Scientist: The target is a PPOX class probable F420-dependent enzyme from Amycolatopsis cihanbeyliensis: MAKRTLVRVSKRLPKHPAMARSVVRWKPGVENRPGWRHHVRLTDMTDVLPAPDTPFGDRVRQRLRTEPVIWLVTVGADGTPQPNPVWFLWEDGDTVLTYNLPSAYRMTHIRDRPRVSLHFDSDGDGEDIVILKGTARFAEDQPSALETPAFLEKYRDGMVRVTGSPERFSETYSAAVRIRIEKVRGF

The starting binder is: DVDEILDHLARRYRRARRSRRSRRSRRRAERAVLRDLAFFLEMDFGNGSPGIDLDYITEEDLAEILE

Here is the predicted structure of the unmutated complex.
Amino acid sequence: MAKRTLVRVSKRLPKHPAMARSVVRWKPGVENRPGWRHHVRLTDMTDVLPAPDTPFGDRVRQRLRTEPVIWLVTVGADGTPQPNPVWFLWEDGDTVLTYNLPSAYRMTHIRDRPRVSLHFDSDGDGEDIVILKGTARFAEDQPSALETPAFLEKYRDGMVRVTGSPERFSETYSAAVRIRIEKVRGF
Amino acid sequence: DVDEILDHLARRYRRARRSRRSRRSRRRAERAVLRDLAFFLEMDFGNGSPGIDLDYITEEDLAEILE
Repeated sequence: MAKRTLVRVSKRLPKHPAMARSVVRWKPGVENRPGWRHHVRLTDMTDVLPAPDTPFGDRVRQRLRTEPVIWLVTVGADGTPQPNPVWFLWEDGDTVLTYNLPSAYRMTHIRDRPRVSLHFDSDGDGEDIVILKGTARFAEDQPSALETPAFLEKYRDGMVRVTGSPERFSETYSAAVRIRIEKVRGF
Repeated sequence: DVDEILDHLARRYRRARRSRRSRRSRRRAERAVLRDLAFFLEMDFGNGSPGIDLDYITEEDLAEILE
């Protein structure tokens, strides 16, 4: 049943065991100074998002807080924008967190070309537009999705539905990426 | 791993097909599994991967993956 179909479609899917082994090369550097980060001040974070006491600023925050899916657009070596729908977490700051398959093409795009955009679906008539520009980085010190309570709370039901369990999601989507929001536009 | 996710979705699909509910309810359950598979594929492979191109994937293709 699934075996015959997998042979037909596998021409379009990567051989994951070999690709999983190749992603082992994602180990970060060891230059880490934990105490150093405690002295970094966050400046102008609220200035990046539209003011919260405006209709647009309030709606941007509501969508970042509650929307299950956002479109992440990355650019590879050929210059073509590549959009993917992703699960994401925003916790009232200037950063969006995603967990990704380490072998996904967008990971190589981000490594070489970290400037990205994010956007939500509109209302279908070109209204309720929220678009973000930002810079992506690998978050090597980020706990797994299973160990990130807010992410787990947001997506537990989806993880069960799509991947079978939060544990399976967390083991599979092990590449954490954080995107620093640098500009918001829309209406 | 990805193979385990595909196995999970295949099991859900088989359960939906074996449901003893109405034909309409059974087809709705089947399509829900196919939509979850489609989202999984778009999330991870929608912009291509080494050795694969997902320009078009139909509902029939999704069903074939899980059958």

Nothing here is measured in a lab; every structure and outcome is a computed prediction.

The first variant makes three swaps in the binder: R17→L, D44→Y and P50→L. R17 has no steady target contact, D44 touches the target's L101 and hydrogen-bonds to its Y173, and P50 rests on its Y105. Do they favour predicted binding or disfavour it?

Colleague: They are predicted to disfavour it. The new tyrosine adds contact with the target's F169 but loses the hydrogen bond, L50 only grazes Y105, and the binder shifts. The lost bond may matter, but no swap is isolated.

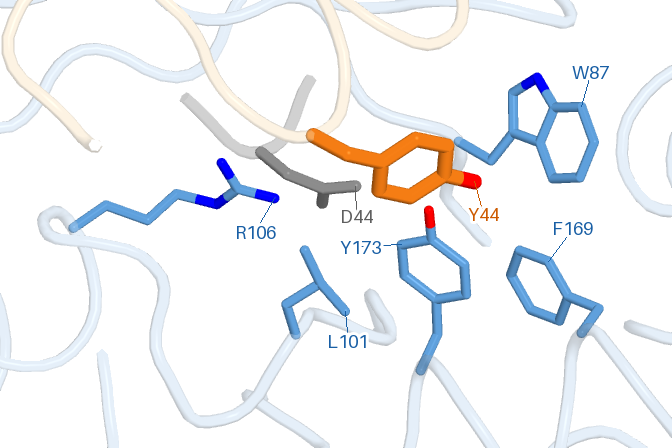
D44→Y near the target's L101, F169 and Y173, with the old side chain gray, the new one orange and target residues blue. Here and below, any dashes link polar atoms that lie close in one sampled model; some don't hold up in repeat predictions, and the text doesn't count them.

Scientist: F39, in the binder's second helix, lies against the target's V69, P85 and W87. Is the F39→L variant predicted to bind less well than the running best, still the starting design?

Colleague: No, comparable binding is predicted. Leucine keeps only the P85 contact, which the binder's M43 now shares, so the aromatic ring seems dispensable.

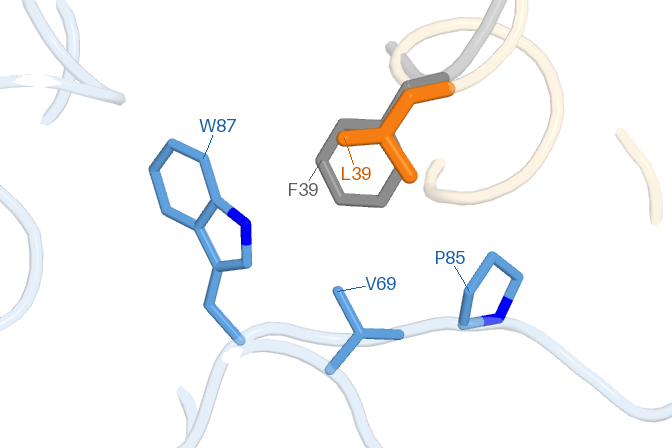
F39→L beside the target's V69, P85 and W87.

Scientist: Now pair F39→L with L54→D, at a binder loop position with no lasting target contact. Does that improve complementarity?

Colleague: No, predicted binding worsens. The pose moves, and the binder's N47 loses its hydrogen bond to the target's N84. Since F39→L alone is neutral, suspicion falls on D54. It stays off the target, so perhaps its charge unsettles the loop.

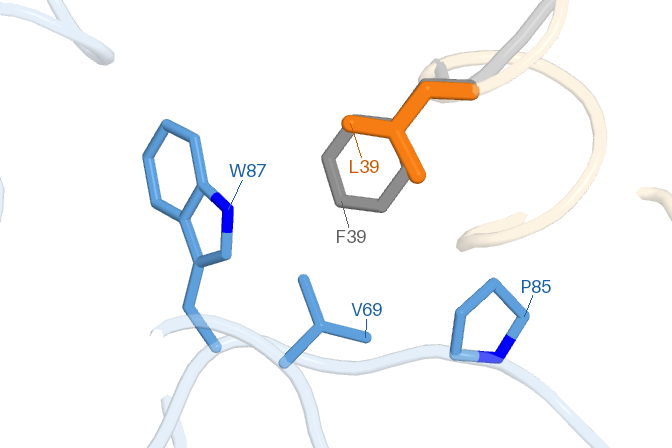
F39→L in the two-swap variant, with the target's V69, P85 and W87.

Scientist: The binder's loop residue G48 just brushes the target's Y105. Gain, loss or no change from G48→L?

Colleague: No predicted change. The binder repositions, and the leucine finds no steady partner to bury itself against.

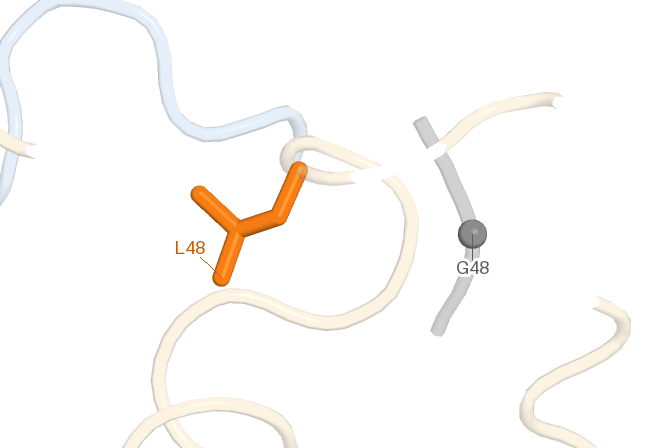
G48→L, with the old binder overlaid on the new pose and no target residue near enough to draw.

Scientist: F40, in the second helix, leans on the target's Y173. Would F40→I be expected to compromise the binder's hold?

Colleague: Unlikely; the hold is predicted to tighten, and this becomes the running best. Isoleucine meets the target's V162 instead, and the binder's N47 gains a backbone hydrogen bond with the target's Q82. A smaller hydrophobic side chain may let the helix settle better.

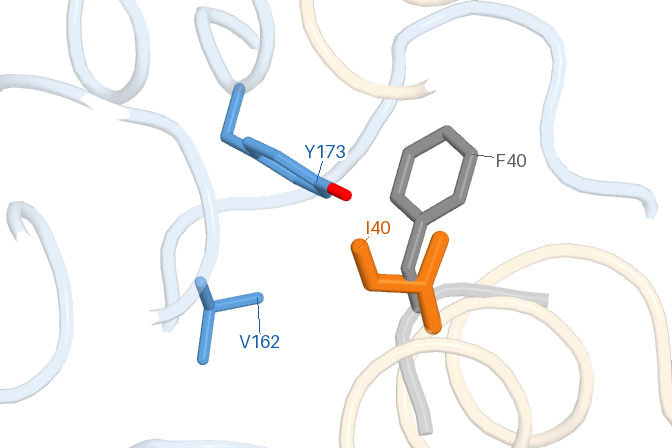
F40→I with the target's V162 and Y173.

Scientist: Next come I5→V and M43→L. I5, in the first helix, contacts the target's T163, R168 and T172. M43, in the second, touches its V86 and Y173 and makes a backbone hydrogen bond with R106. Is predicted binding stronger or weaker?

Colleague: Much weaker, by prediction. The pose shifts, yet both new residues keep the same partners, so the contacts don't explain it.

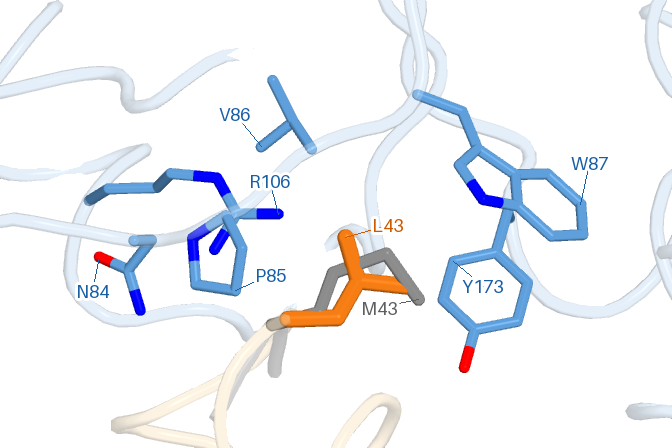
M43→L in the two-swap variant, among the target's V86, R106 and Y173.

Scientist: Does M43→L alone, at that same spot by V86 and Y173, favour modelled binding or disfavour it?

Colleague: It strongly disfavours predicted binding. Leucine loses Y173 here, but keeps it in the previous variant and still fares badly. The likelier cause is shape: slender, flexible methionine may fit where branched leucine cannot.

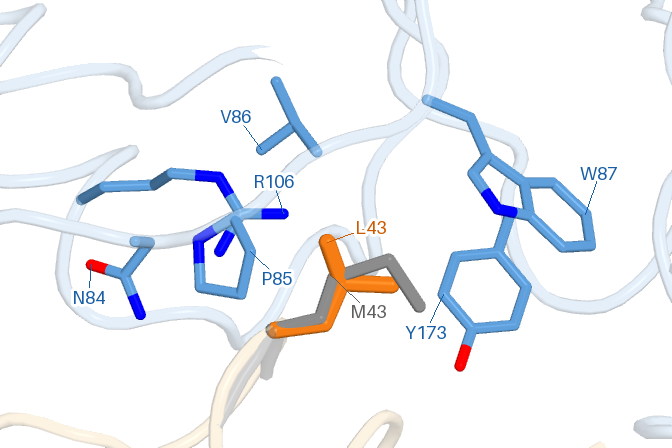
M43→L alone, with the target's V86, R106 and Y173.

Scientist: The binder's E4 forms a salt bridge with the target's R168, while its E64 has no steady contact. Is weaker binding predicted for E4→D with E64→D?

Colleague: No, it is expected to be comparable. The shorter D4 still touches R168 but loses the salt bridge, which apparently contributes little.

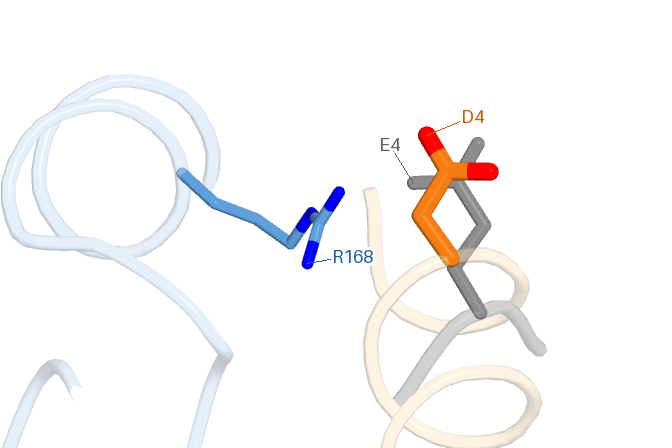
E4→D next to the target's R168.

Scientist: Take D44→N and E67→S. D44 still touches L101 and bonds to Y173, and the binder's terminal E67 skims the target's M1. Is complementarity improved?

Colleague: No, predicted binding is about unchanged. Asparagine keeps the L101 contact and the Y173 hydrogen bond, suggesting that position 44 needs no negative charge.

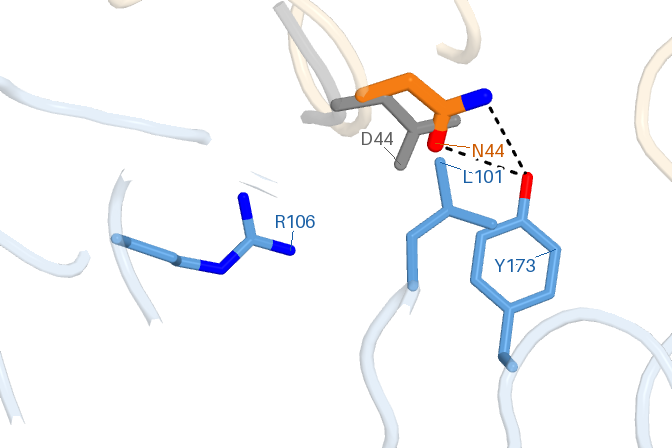
D44→N with the target's L101, R106 and Y173.

Scientist: Now D44→K replaces that Y173 partner, and F45→L replaces a binder residue that grazes L101. Gain, loss or no change?

Colleague: A large predicted loss. Lysine touches L101 but gives up Y173, and L45 makes no steady contact. A positive charge near the target's R106 may also hurt, though F45→L could share the blame.

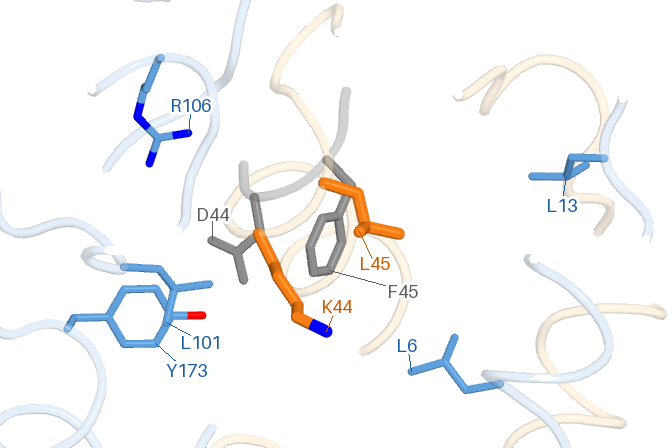
D44→K and F45→L near the target's L101, R106 and Y173.

Scientist: Consider D44→S at the same site, with N47→G and S49→E in the following loop. N47 has its backbone bond with Q82, and S49 lightly touches Y105. Would these be expected to compromise the hold?

Colleague: Unlikely; the modelled hold tightens, and all three join the running best. Serine keeps the Y173 hydrogen bond, while G47 and E49 only brush the target. The binder's I40 gains contact with Y173, and its G46 gains a backbone bond with N84. Smaller residues may permit a closer fit, but the credit can't be divided.

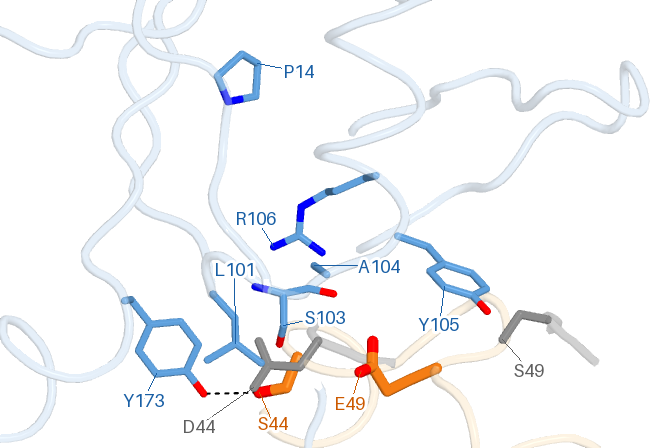
D44→S and S49→E with the target's S103, Y105 and Y173.

Scientist: Next are E42→Q, E49→K and E67→K. The binder's E42 rests on P85 and has a backbone bond with N84, E49 skims the target's S103 and Y105, and E67 has no steady partner. Is computed binding stronger or weaker?

Colleague: Neither; about equal in the prediction. Q42 keeps P85 without the bond, and the lysines hardly engage the target. These charges seem to matter little.

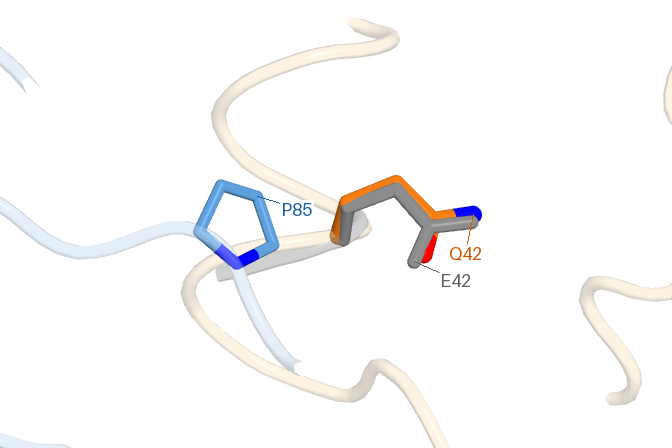
E42→Q against the target's P85.

Scientist: What of V2→I, H8→R and P50→D? The binder's V2 touches L101 and P50 touches Y105, while H8 hydrogen-bonds to the target's backbone at V160, R161 and G164. Do they favour predicted binding or disfavour it?

Colleague: They are predicted to disfavour it heavily. Arginine keeps only the V160 bond and brings positive charge near R168. I2 leaves L101, D50 leaves Y105, and the pose shifts. Losing histidine's bonds is a plausible cause, though not an isolated one.

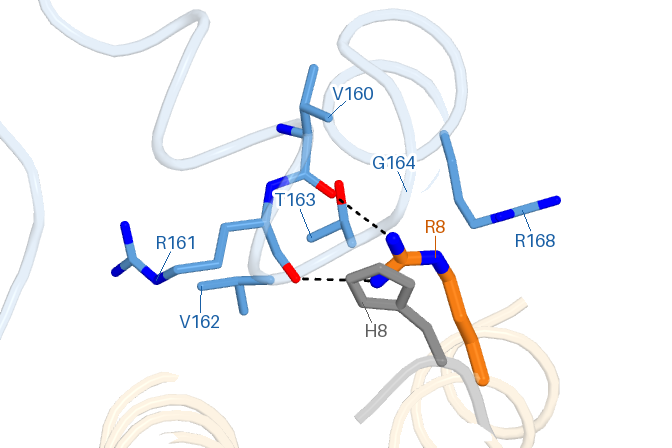
H8→R beside the target's V160, R161, G164 and R168.

Scientist: The binder's I40 now sits against V162 and Y173, and its loop residue I52 has no steady contact. Is weaker binding expected from I40→V with I52→D?

Colleague: No; better binding is predicted, and both enter the running best. The binder shifts, V40 only grazes those two residues, and D52 grazes Y105. The contacts don't explain the gain, though it fits a preference for less bulk at 40.

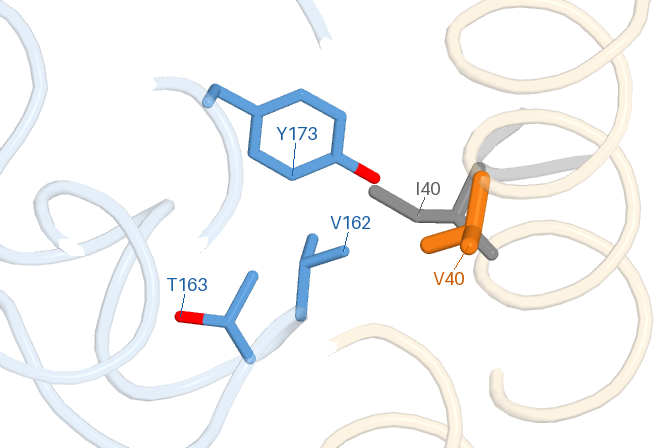
I40→V with the target's V162, T163 and Y173.

Scientist: Now E42→M, G47→D and I65→L. E42 rests on P85, G47 brushes the target's Q82, N84, Y105 and H109, and I65 has no steady contact. Do these improve complementarity?

Colleague: No, modelled binding worsens. M42 keeps P85, and D47 even gains a salt bridge and hydrogen bond with R106, so the contacts don't account for it. Perhaps the loop needs glycine's flexibility, or methionine suits 42 poorly.

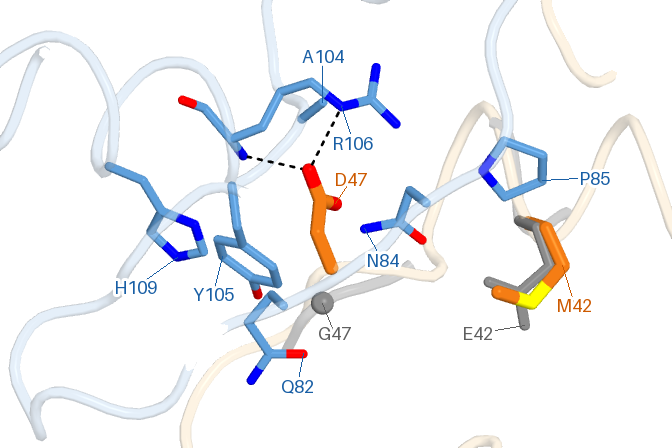
G47→D and E42→M near the target's N84, P85, Y105 and R106.

Scientist: Take E42→F over P85, with G46→A and G48→A. Both binder glycines skim Y105, with G46 also near N84 and G48 near Q82. Gain, loss or no change?

Colleague: A predicted loss. The pose shifts, F42 finds no partner beyond P85, and the alanines touch only lightly. Since 48 tolerates leucine in an earlier variant, bulk at 42 or stiffening at 46 seems likelier to be responsible.

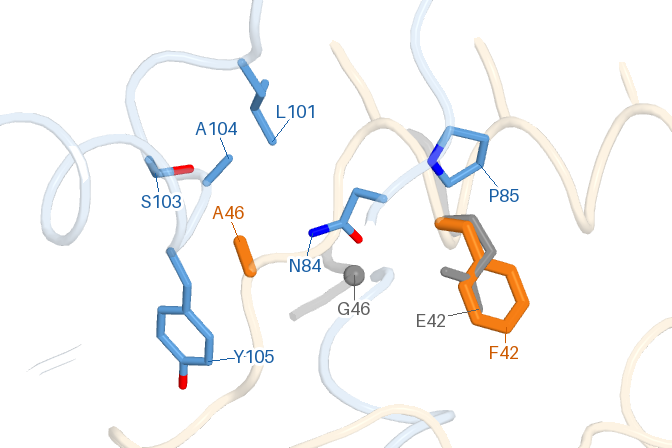
E42→F and G46→A near the target's N84, P85 and Y105, with the old binder overlaid on the new pose.

Scientist: The binder's I5 nestles among the target's T163, R168, T172 and Y173. Would I5→Q be expected to compromise the hold?

Colleague: Yes, a weaker hold is predicted. Glutamine hydrogen-bonds to Y173 and the backbone of V162, but loses R168 and T172. The new bonds probably don't repay the lost hydrophobic packing.

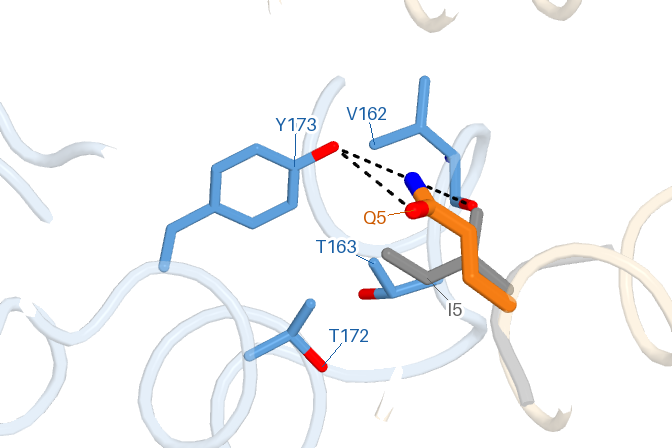
I5→Q among the target's V162, T163, T172 and Y173, with the old binder overlaid on the new pose.

Scientist: Which design comes out best overall?

Colleague: The one carrying F40→V, D44→S, N47→G, S49→E and I52→D. It is predicted to bind far better than the start, with a confidently modelled interface.

Its sequence is: DVDEILDHLARRYRRARRSRRSRRSRRRAERAVLRDLAFVLEMSFGGGEPGDDLDYITEEDLAEILE

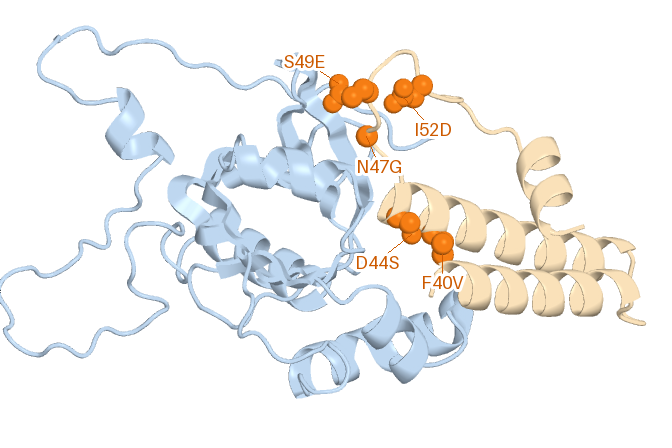
The final complex, with the target pale blue, the binder pale orange and side chains that differ from the start as orange spheres.

Scientist: So what does this target want from a binder?

Colleague: The predictions favour two helices bearing on it. In the first, keep hydrophobic isoleucine at 5, against the target's T163, R168, T172 and Y173, and probably histidine at 8 for its bonds to the target's backbone. In the second, keep methionine at 43, with a small hydrophobic residue at 40 and a small polar one at 44 that hydrogen-bonds to Y173. Position 39 accepts phenylalanine or leucine over P85. The binder's R12 and D36 both engage the target's R161, but are untested.

The single swaps argue against leucine at 43 and glutamine at 5. Less certainly, the combined swaps argue against tyrosine or lysine at 44, large hydrophobic residues at 42, aspartate at 54, and replacing G46, G47 or P50. An added salt bridge or hydrogen bond is no guarantee of better predicted binding here.